# Nanobody substitutions against a Micrococcales GNAT acetyltransferase

The target is a GNAT family acetyltransferase from Micrococcales, possibly one domain of a larger protein. The site centres on its N-terminal strands, the loop between them and a neighbouring helix.

Target sequence: MFVALDGEKIIGWASAGSGRDGSAPTDCELEGIYVLASAYGSGAGQQLLDAAIGNDAAFLWMAENNPRAEAFYRRNRFERDGAEKTESFGGASVSVVRLSR

Starting nanobody (VHH): QVQLQESGGGLEQAGDSLRLSCAASGLPVSDYLSGWFRQAPGKEREFVAYITPRDGNTYYTNSVKGRFTISRDNAKNTVYLQMNSLKPEDTAVYYCARIKVPPSSGITVLYAYWGQGTQVTVSS

Computed backbone of the complex, before any changes:
């Protein structure tokens, strides 16, 4: 797991690992990347992504209607690969789509 | 090799209290930011609390403010999470983490050392 600090404050984190779901196109999953809203535009998200997965082929799952996150992933050569599913998240159903590169 | 060792997890009822501990033989709490993350089944890892190495300032995610307290014992190189007023939504594997704080200002991205985790289960 990688952590972005601004001084001694945590402003984001990211983790990657072996894929959790079967027939994914690669073995590397970006399990999560999170940046505090106060740190948007700081470059922390890009630094976290680079630290977690570098230039590796990878996949991730993203909420279907999240255009800011999708724009970030597309700048990093991710595209929707056609896989989708419904997840339970905090007691609500959320449609998620897989992106891969 | 340096390992973080979490302990104190268990099965509790809603409203109960539990204290987690995280000890290490290295990664001194005087130089490392120490924190707790948790992961419920089917969910992403989320931040819970951390304590800064030099000033001992504490920070909490909103859902645990007023219920959880992070503390440390520098002599034992140990960090604690006191969890009061437990709720079923606190059910997760709890991971301690330590991050070397660099001397520079500005944004840095660093590898976090973390343990294997301890299960906390809260039934209603």
């Amino acid at each position: 797991m990688f952590v972005a600090l601004d001084g001694e404050k945590i402003i984001g984190w990211a983790s990657a690992g072996s894929g959790r779901d079967g027939s994914a196109p690669t073995d590397c999953e970006l399990e999560g990347i999170y940046v505090l809203a106060s740190a948007y535009g700081s470059g922390a998200g890009q630094q976290l992504l680079d630290a977690a997965i570098g230039n590796d082929a990878a996949f991730l799952w993203m909420a279907e209607n999240n255009p800011r996150a999708e724009a970030f992933y597309r700048r990093n050569r991710f595209e929707r690969d056609g896989a989708e599913k419904t997840e339970s998240f905090g007691g609500a159903s959320v449609s998620v789509v897989r992106l891969s590169r | 090799q340096v390992q973080l060792q979490e302990s104190g997890g268990g099965l509790e009822q809603a409203g109960d209290s539990l204290r987690l501990s995280c000890a290490a033989s290295g990664l001194p709490v005087s130089d490392y930011l120490s924190g707790w993350f948790r992961q419920a089944p089917g969910k992403e890892r989320e931040f819970v609390a951390y304590i800064t190495p030099r000033d001992g300032n504490t920070y909490y995610t909103n859902s645990v403010k007023g219920r959880f307290t992070i503390s440390r014992d520098n002599a034992k190189n140990t960090v604690y999470l006191q969890m009061n007023s437990l709720k079923p939504e606190d059910t997760a594997v709890y991971y301690c983490a330590r991050i070397k704080v660099p001397p520079s200002s500005g944004i840095t991205v660093l590898y976090a050392y973390w343990g294997q985790g301890t299960q906390v289960t809260v039934s209603s």

All structures and binding outcomes here are computed predictions, with no experimental measurement behind them. Numbering runs sequentially along each chain, not by an antibody scheme. Each variant is compared with its parent, the best design so far.

Initially, the binder's CDR3 forms backbone hydrogen bonds with target Met1, Val3 and Leu5, while CDR1 and CDR2 meet target Glu8 through Ile10.

## Leucine 33 to glycine, alanine 97 to glycine

The double glycine variant is a poorer predicted binder and cannot be placed reliably. In the parent, CDR1's Leu33 rests against target Ile10, while Ala97 has no steady contact. The glycines may remove packing and loosen the loops.

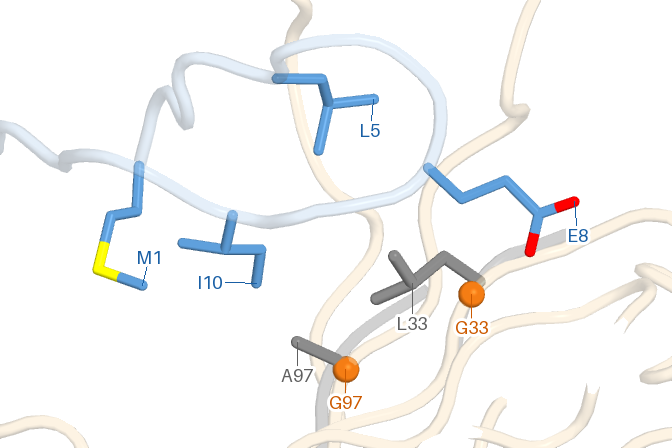
Glycines at binder positions 33 and 97 near target Met1, Leu5, Glu8 and Ile10, with old side chains gray, new ones orange and target residues blue. The close-ups each come from a single predicted structure, whose polar contacts are dashed; only those that persist from model to model count as bonds in the text.

## Proline 53 to histidine, tyrosine 111 to arginine

This variant is level with the parent by the score and is not kept. Like their predecessors, CDR2's His53 touches target Glu8 and CDR3's Arg111 touches target Phe2. Binder Asp55 leaves the like-charged Glu8, but binder Tyr59 loses target Lys9, changes that may offset each other.

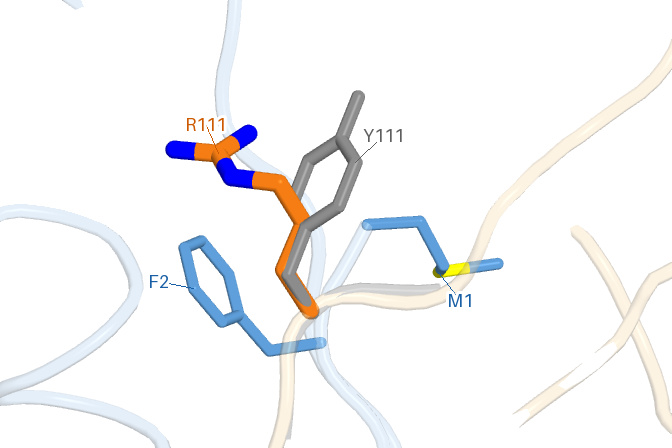
Binder tyrosine 111 to arginine beside target Met1 and Phe2.

## Leucine 33 to aspartate, arginine 54 to tyrosine, glycine 106 to methionine

These substitutions are predicted to diminish binding sharply, leaving no dependable pose. The parent's Arg54 and Gly106 only graze the target, whereas Leu33 lies against target Ile10. A charge beside that hydrocarbon could be costly, though its effect is not isolated.

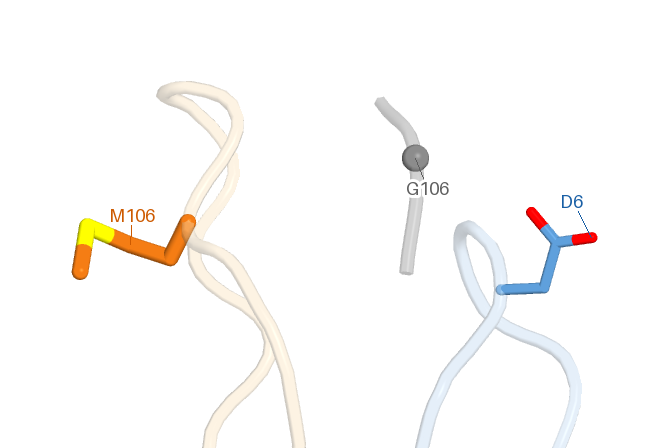
Binder glycine 106 to methionine near target Asp6, overlaid on the parent's pose.

## Valine 109 to leucine, tyrosine 111 to tryptophan, alanine 112 to arginine

The bulkier CDR3 comes out far behind in the prediction, and its placement is uncertain. The parent's Val109 nestles among target Phe2, Ala4, Gln47 and Leu48, Tyr111 touches Phe2, and Ala112 pairs with target Met1's backbone. Enlarging all three may crowd this close fit.

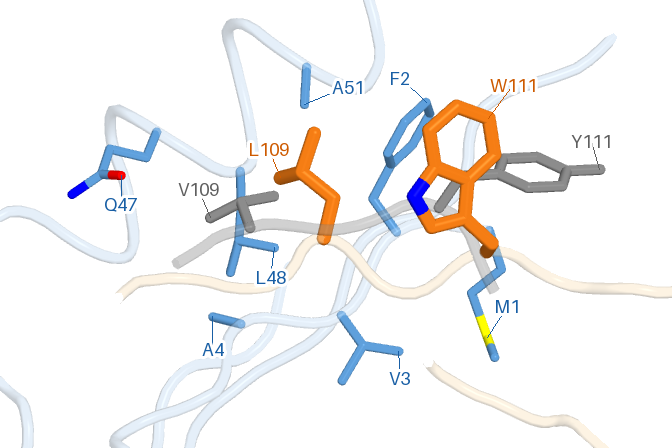
Binder substitutions Leu109 and Trp111 overlaid on the parent's pose, near target Phe2, Ala4, Gln47 and Leu48.

## Leucine 33 to proline, tyrosine 50 to arginine

By the score, this pair is far inferior, and no reliable complex emerges. Both original residues contact target Ile10, and Tyr50 also hydrogen bonds to its backbone and leans on target Lys9. Proline may distort CDR1, while arginine would bring positive charge near that lysine.

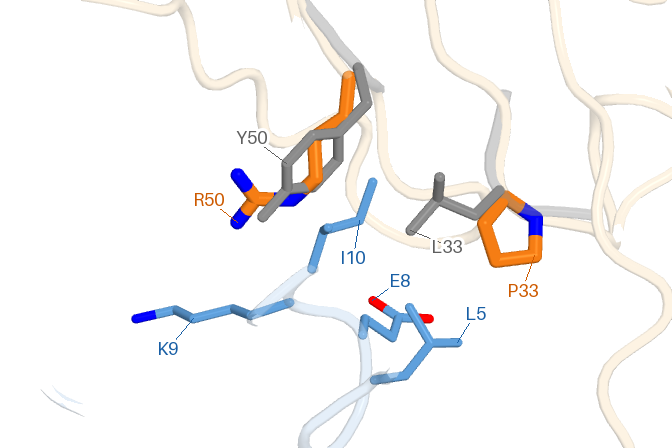
Binder substitutions Pro33 and Arg50 overlaid on the parent's pose, near target Lys9 and Ile10.

## Lysine 100 to tyrosine, tyrosine 111 to arginine

Together these are predicted to boost binding, and the variant becomes the parent. The contacts do not explain why: CDR3 position 100 still only brushes target Leu5, and 111 still meets target Phe2. Arg111 gave no gain alongside His53, which hints at a role for Tyr100 without isolating it.

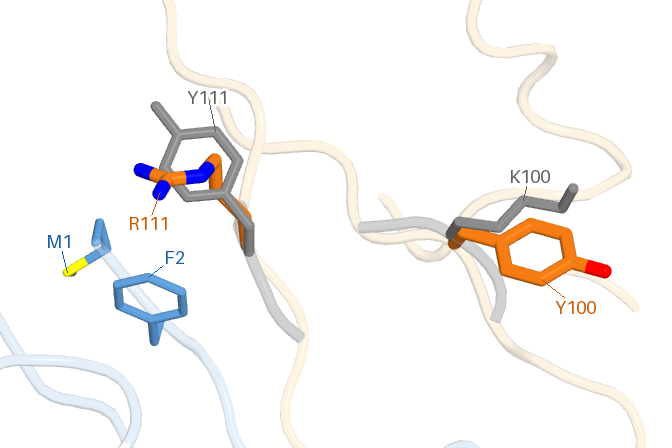
Binder substitutions Tyr100 and Arg111, with target Met1 and Phe2.

## Aspartate 55 to histidine, arginine 111 to valine

The result is a much poorer predicted binder. His55 removes a negative charge near target Glu8 but scarcely reaches that residue, and binder Pro53 loses contact with it. Val111 still touches target Phe2. Any relief from repulsion seems outweighed, perhaps by looser CDR2 packing or the shorter side chain at 111.

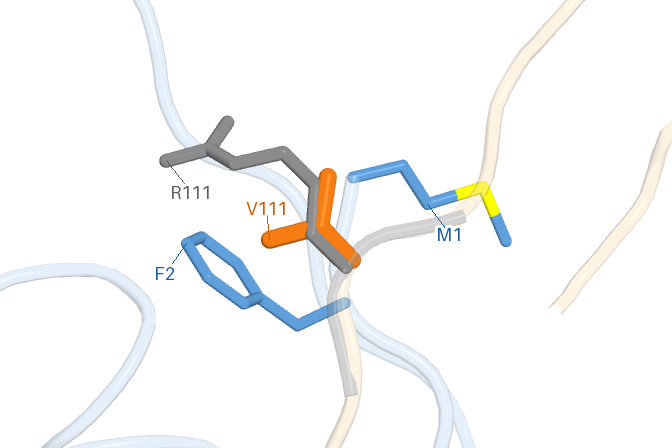
Binder arginine 111 to valine beside target Met1 and Phe2.

## Proline 28 to threonine, threonine 52 to proline, leucine 110 to valine

This variant comes out ahead in the prediction, and all three substitutions carry forward. Pro52 stays against target Glu8 without threonine's hydrogen bond, while binder Asp55 gains a backbone hydrogen bond with Glu8. Val110 keeps the backbone pairing with target Val3, and position 28 has no steady contact. Proline may settle CDR2, but the credit cannot be divided.

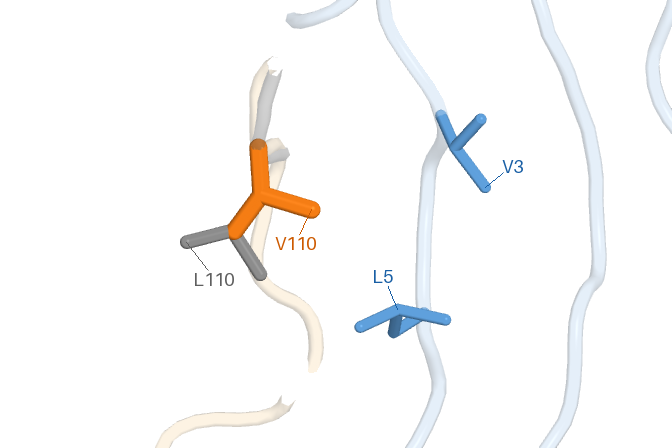
Binder leucine 110 to valine beside target Val3 and Leu5.

## Leucine 33 to methionine, serine 104 to threonine

Predicted binding diminishes with this pair. Met33 still reaches target Ile10, but binder Tyr50 loses its hydrogen bond there and its contact with target Lys9. Position 104 gives up a glancing contact with target Gly7. The longer methionine may displace Tyr50, so hydrophobicity alone may not suffice at 33.

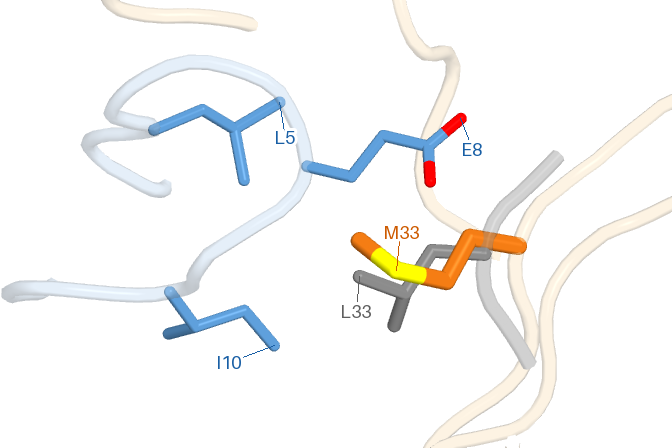
Binder leucine 33 to methionine near target Leu5, Glu8 and Ile10.

## Proline 52 to threonine, arginine 111 to tyrosine

Restoring these two starting residues is inferior by the score. They still contact target Glu8 and Phe2, respectively, but binder Asp55 loses its backbone hydrogen bond with Glu8. That bond arrives and departs with Pro52, consistent with proline shaping the loop, though position 111 may also contribute.

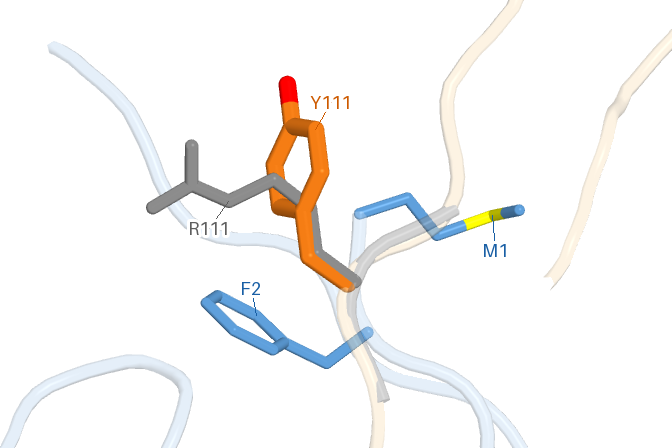
Binder arginine 111 to tyrosine beside target Met1 and Phe2.

## Isoleucine 99 to valine, valine 110 to glutamate

Predicted binding is essentially unchanged, so the parent stays. The shorter Val99 keeps target Val3 but no longer reaches target Leu5. Glu110 preserves the hydrogen bond with Val3, and the charge may be tolerated because that bond uses only backbone atoms.

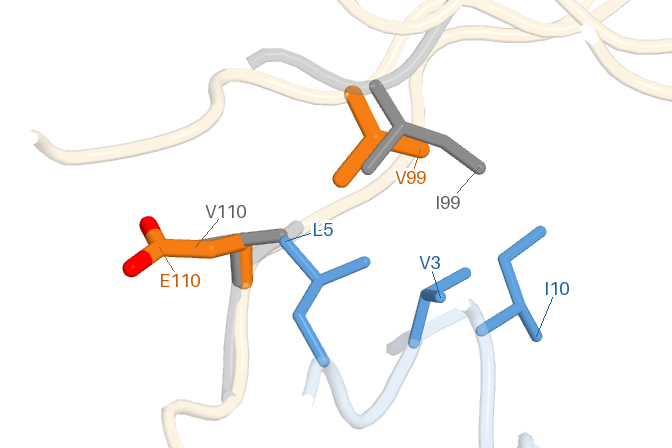
Binder substitutions Val99 and Glu110 near target Val3, Leu5 and Ile10.

## Isoleucine 107 to valine, threonine 108 to isoleucine

This variant roughly ties in the prediction and is not adopted. Val107 retains target Asp6 and Ile11 and trades Ser42 for Ala44. Ile108 keeps the backbone bond with target Leu5 and adds packing there, while binder Arg45 reaches target Met1. The added contacts bring no evident benefit.

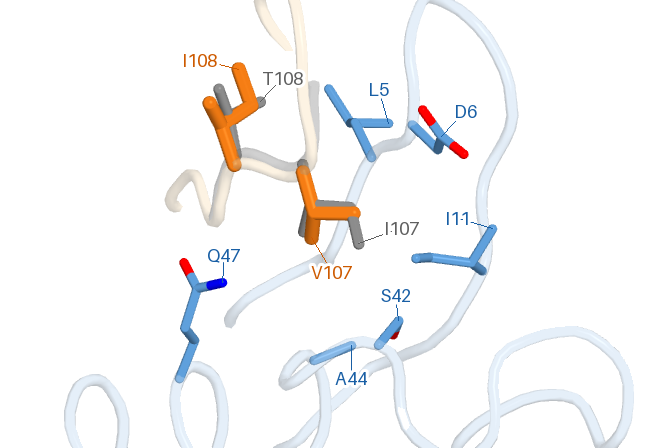
Binder substitutions Val107 and Ile108 near target Leu5, Asp6, Ile11, Ser42 and Ala44.

## Isoleucine 107 to proline, valine 109 to leucine

A far poorer predicted binder results, with no trustworthy pose. The parent's Ile107 contacts target Asp6, Ile11 and Ser42, and Val109 fits between the target's first strand and helix. Proline could bend CDR3 out of alignment, and leucine could overfill valine's space.

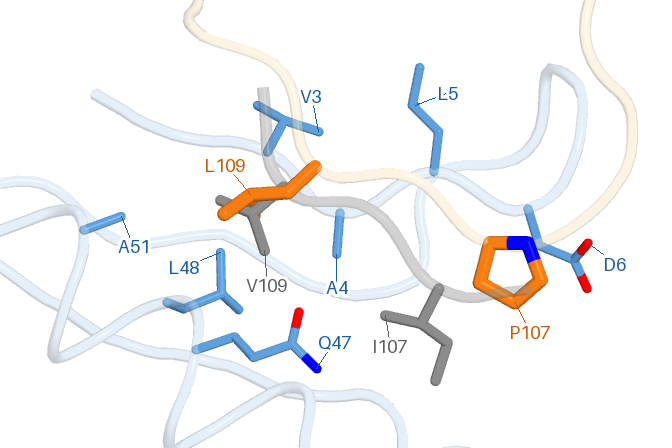
Binder substitutions Pro107 and Leu109 overlaid on the parent's pose, near target Ala4, Asp6, Gln47 and Leu48.

## Valine 109 to leucine, valine 110 to glutamate

The variant falls behind in the prediction. Leu109 keeps target Ala4, Gln47 and Leu48 but loses Phe2, and binder Ile107 loses target Ser42. Glu110 retains its backbone bond with target Val3 and was tolerated alongside Val99, so a poor fit of leucine is the likelier cause.

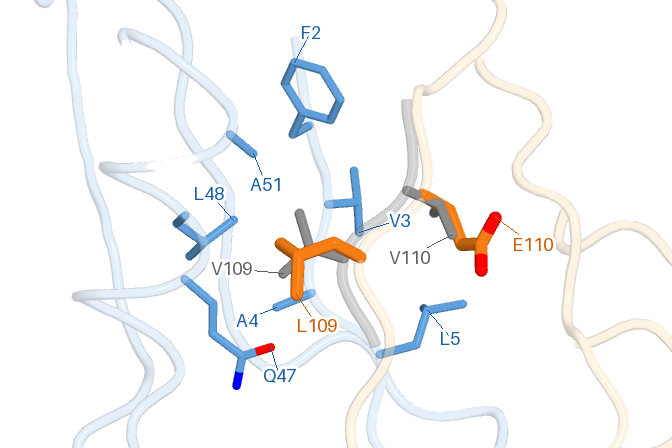
Binder substitutions Leu109 and Glu110 near target Phe2, Val3, Ala4, Gln47 and Leu48.

## Arginine 54 to glycine, threonine 58 to isoleucine

This CDR2 variant is superior by the score and becomes the parent. Gly54 gives up arginine's salt bridge, backbone hydrogen bond and packing with target Glu8, while position 58 has no steady contact before or after.

Elsewhere, binder Arg45 gains target Met1 and Trp13, and binder Phe47 gains target Ile10. Binder Phe37, Lys43 and Pro53 lose target Trp13, Phe89 and Glu8, respectively. The framework may sit more favorably on the hydrophobic surface, though neither substitution is tested alone.

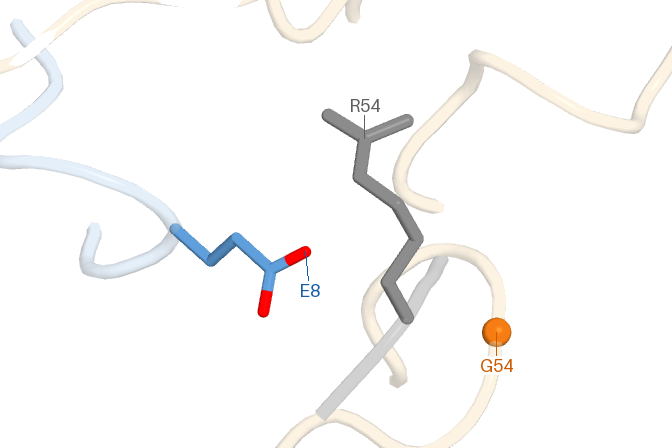
Binder arginine 54 to glycine near target Glu8.

## Tyrosine 50 to histidine, valine 110 to methionine

These substitutions are predicted to diminish binding. His50 preserves tyrosine's contacts with target Lys9 and Ile10, and Met110 keeps its backbone bond, but both Met110 and binder Ile99 lose target Leu5. Binder Phe37 and Tyr59 gain contacts as Arg45 and Phe47 lose some. Weaker packing around Leu5 may contribute.

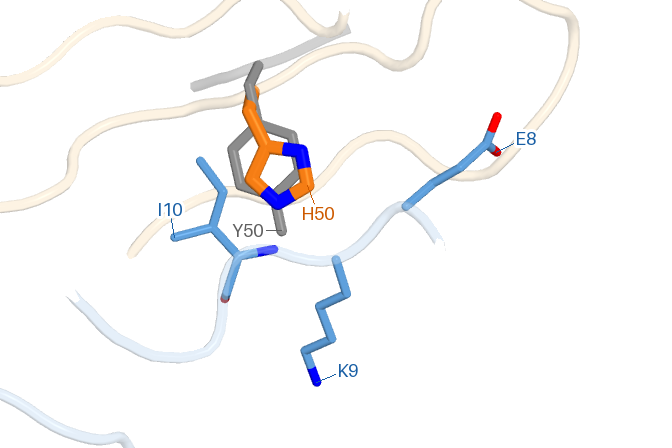
Binder tyrosine 50 to histidine beside target Glu8, Lys9 and Ile10.

## Valine 109 to glycine, alanine 112 to valine

The prediction puts this variant far behind, without a settled pose. Glycine would vacate the space among target Phe2, Ala4, Gln47 and Leu48. Branched Val112 may also crowd target Met1, where alanine supplies both packing and a backbone hydrogen bond.

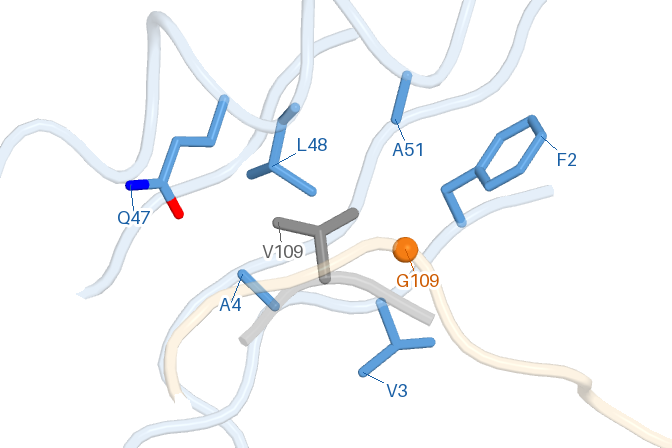
Binder valine 109 to glycine overlaid on the parent's pose, near target Phe2, Ala4, Gln47 and Leu48.

## Tyrosine 50 to arginine, threonine 108 to asparagine, arginine 111 to isoleucine

This combination is greatly inferior by the score and cannot be positioned reliably. In the parent, Tyr50 holds target Lys9 and Ile10, Thr108 pairs with target Leu5, and Arg111 meets target Phe2. Arg50 and a β-branched residue at 111 each appear in earlier large losses, so either could be responsible, as could asparagine's weaker preference for strands.

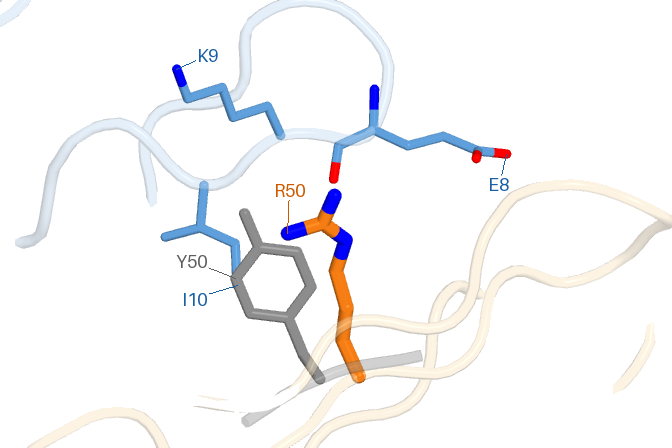
Binder tyrosine 50 to arginine overlaid on the parent's pose, near target Glu8, Lys9 and Ile10.

## The final design and what the target wants

The best design is the variant that introduces Gly54 and Ile58, inheriting Thr28, Pro52, Tyr100, Val110 and Arg111. It is a far better predicted binder than the start, with moderate confidence in its modelled interface.

Final sequence: QVQLQESGGGLEQAGDSLRLSCAASGLTVSDYLSGWFRQAPGKEREFVAYIPPGDGNIYYTNSVKGRFTISRDNAKNTVYLQMNSLKPEDTAVYYCARIYVPPSSGITVVRAYWGQGTQVTVSS

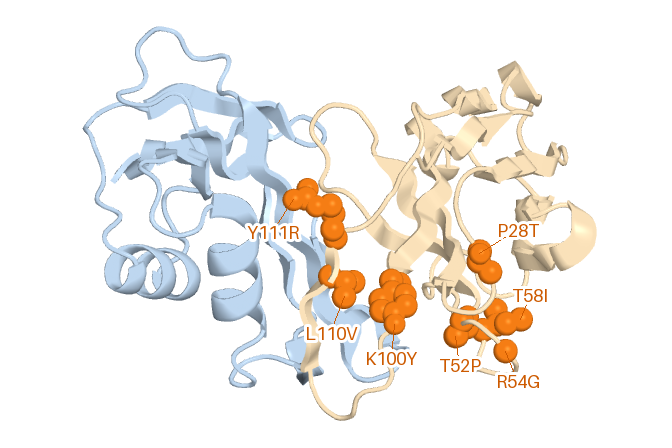
The final complex, with the target pale blue, the binder pale orange and side chains that differ from the start as orange spheres.

The predictions favor an extended CDR3 whose positions 108, 110 and 112 pair with the backbone of target Leu5, Val3 and Met1. They prefer valine at 109, a branched hydrophobic residue at 107, alanine at 112 and arginine at 111. Binder positions 99, 108 and 110 tolerate some variation.

Around target Glu8 to Ile10, they favor binder Leu33, Tyr50 and Pro52, with no need for a salt bridge to Glu8. Framework Phe37, Arg45, Phe47 and Trp114 together cover target Met1, Ile10 and Trp13.

Changes to avoid in the binder include resizing Val109, replacing Leu33 or Tyr50, enlarging Ala112, and placing proline at 107 or a β-branched residue at 111. Every variant combines substitutions, so these individual preferences remain inferences.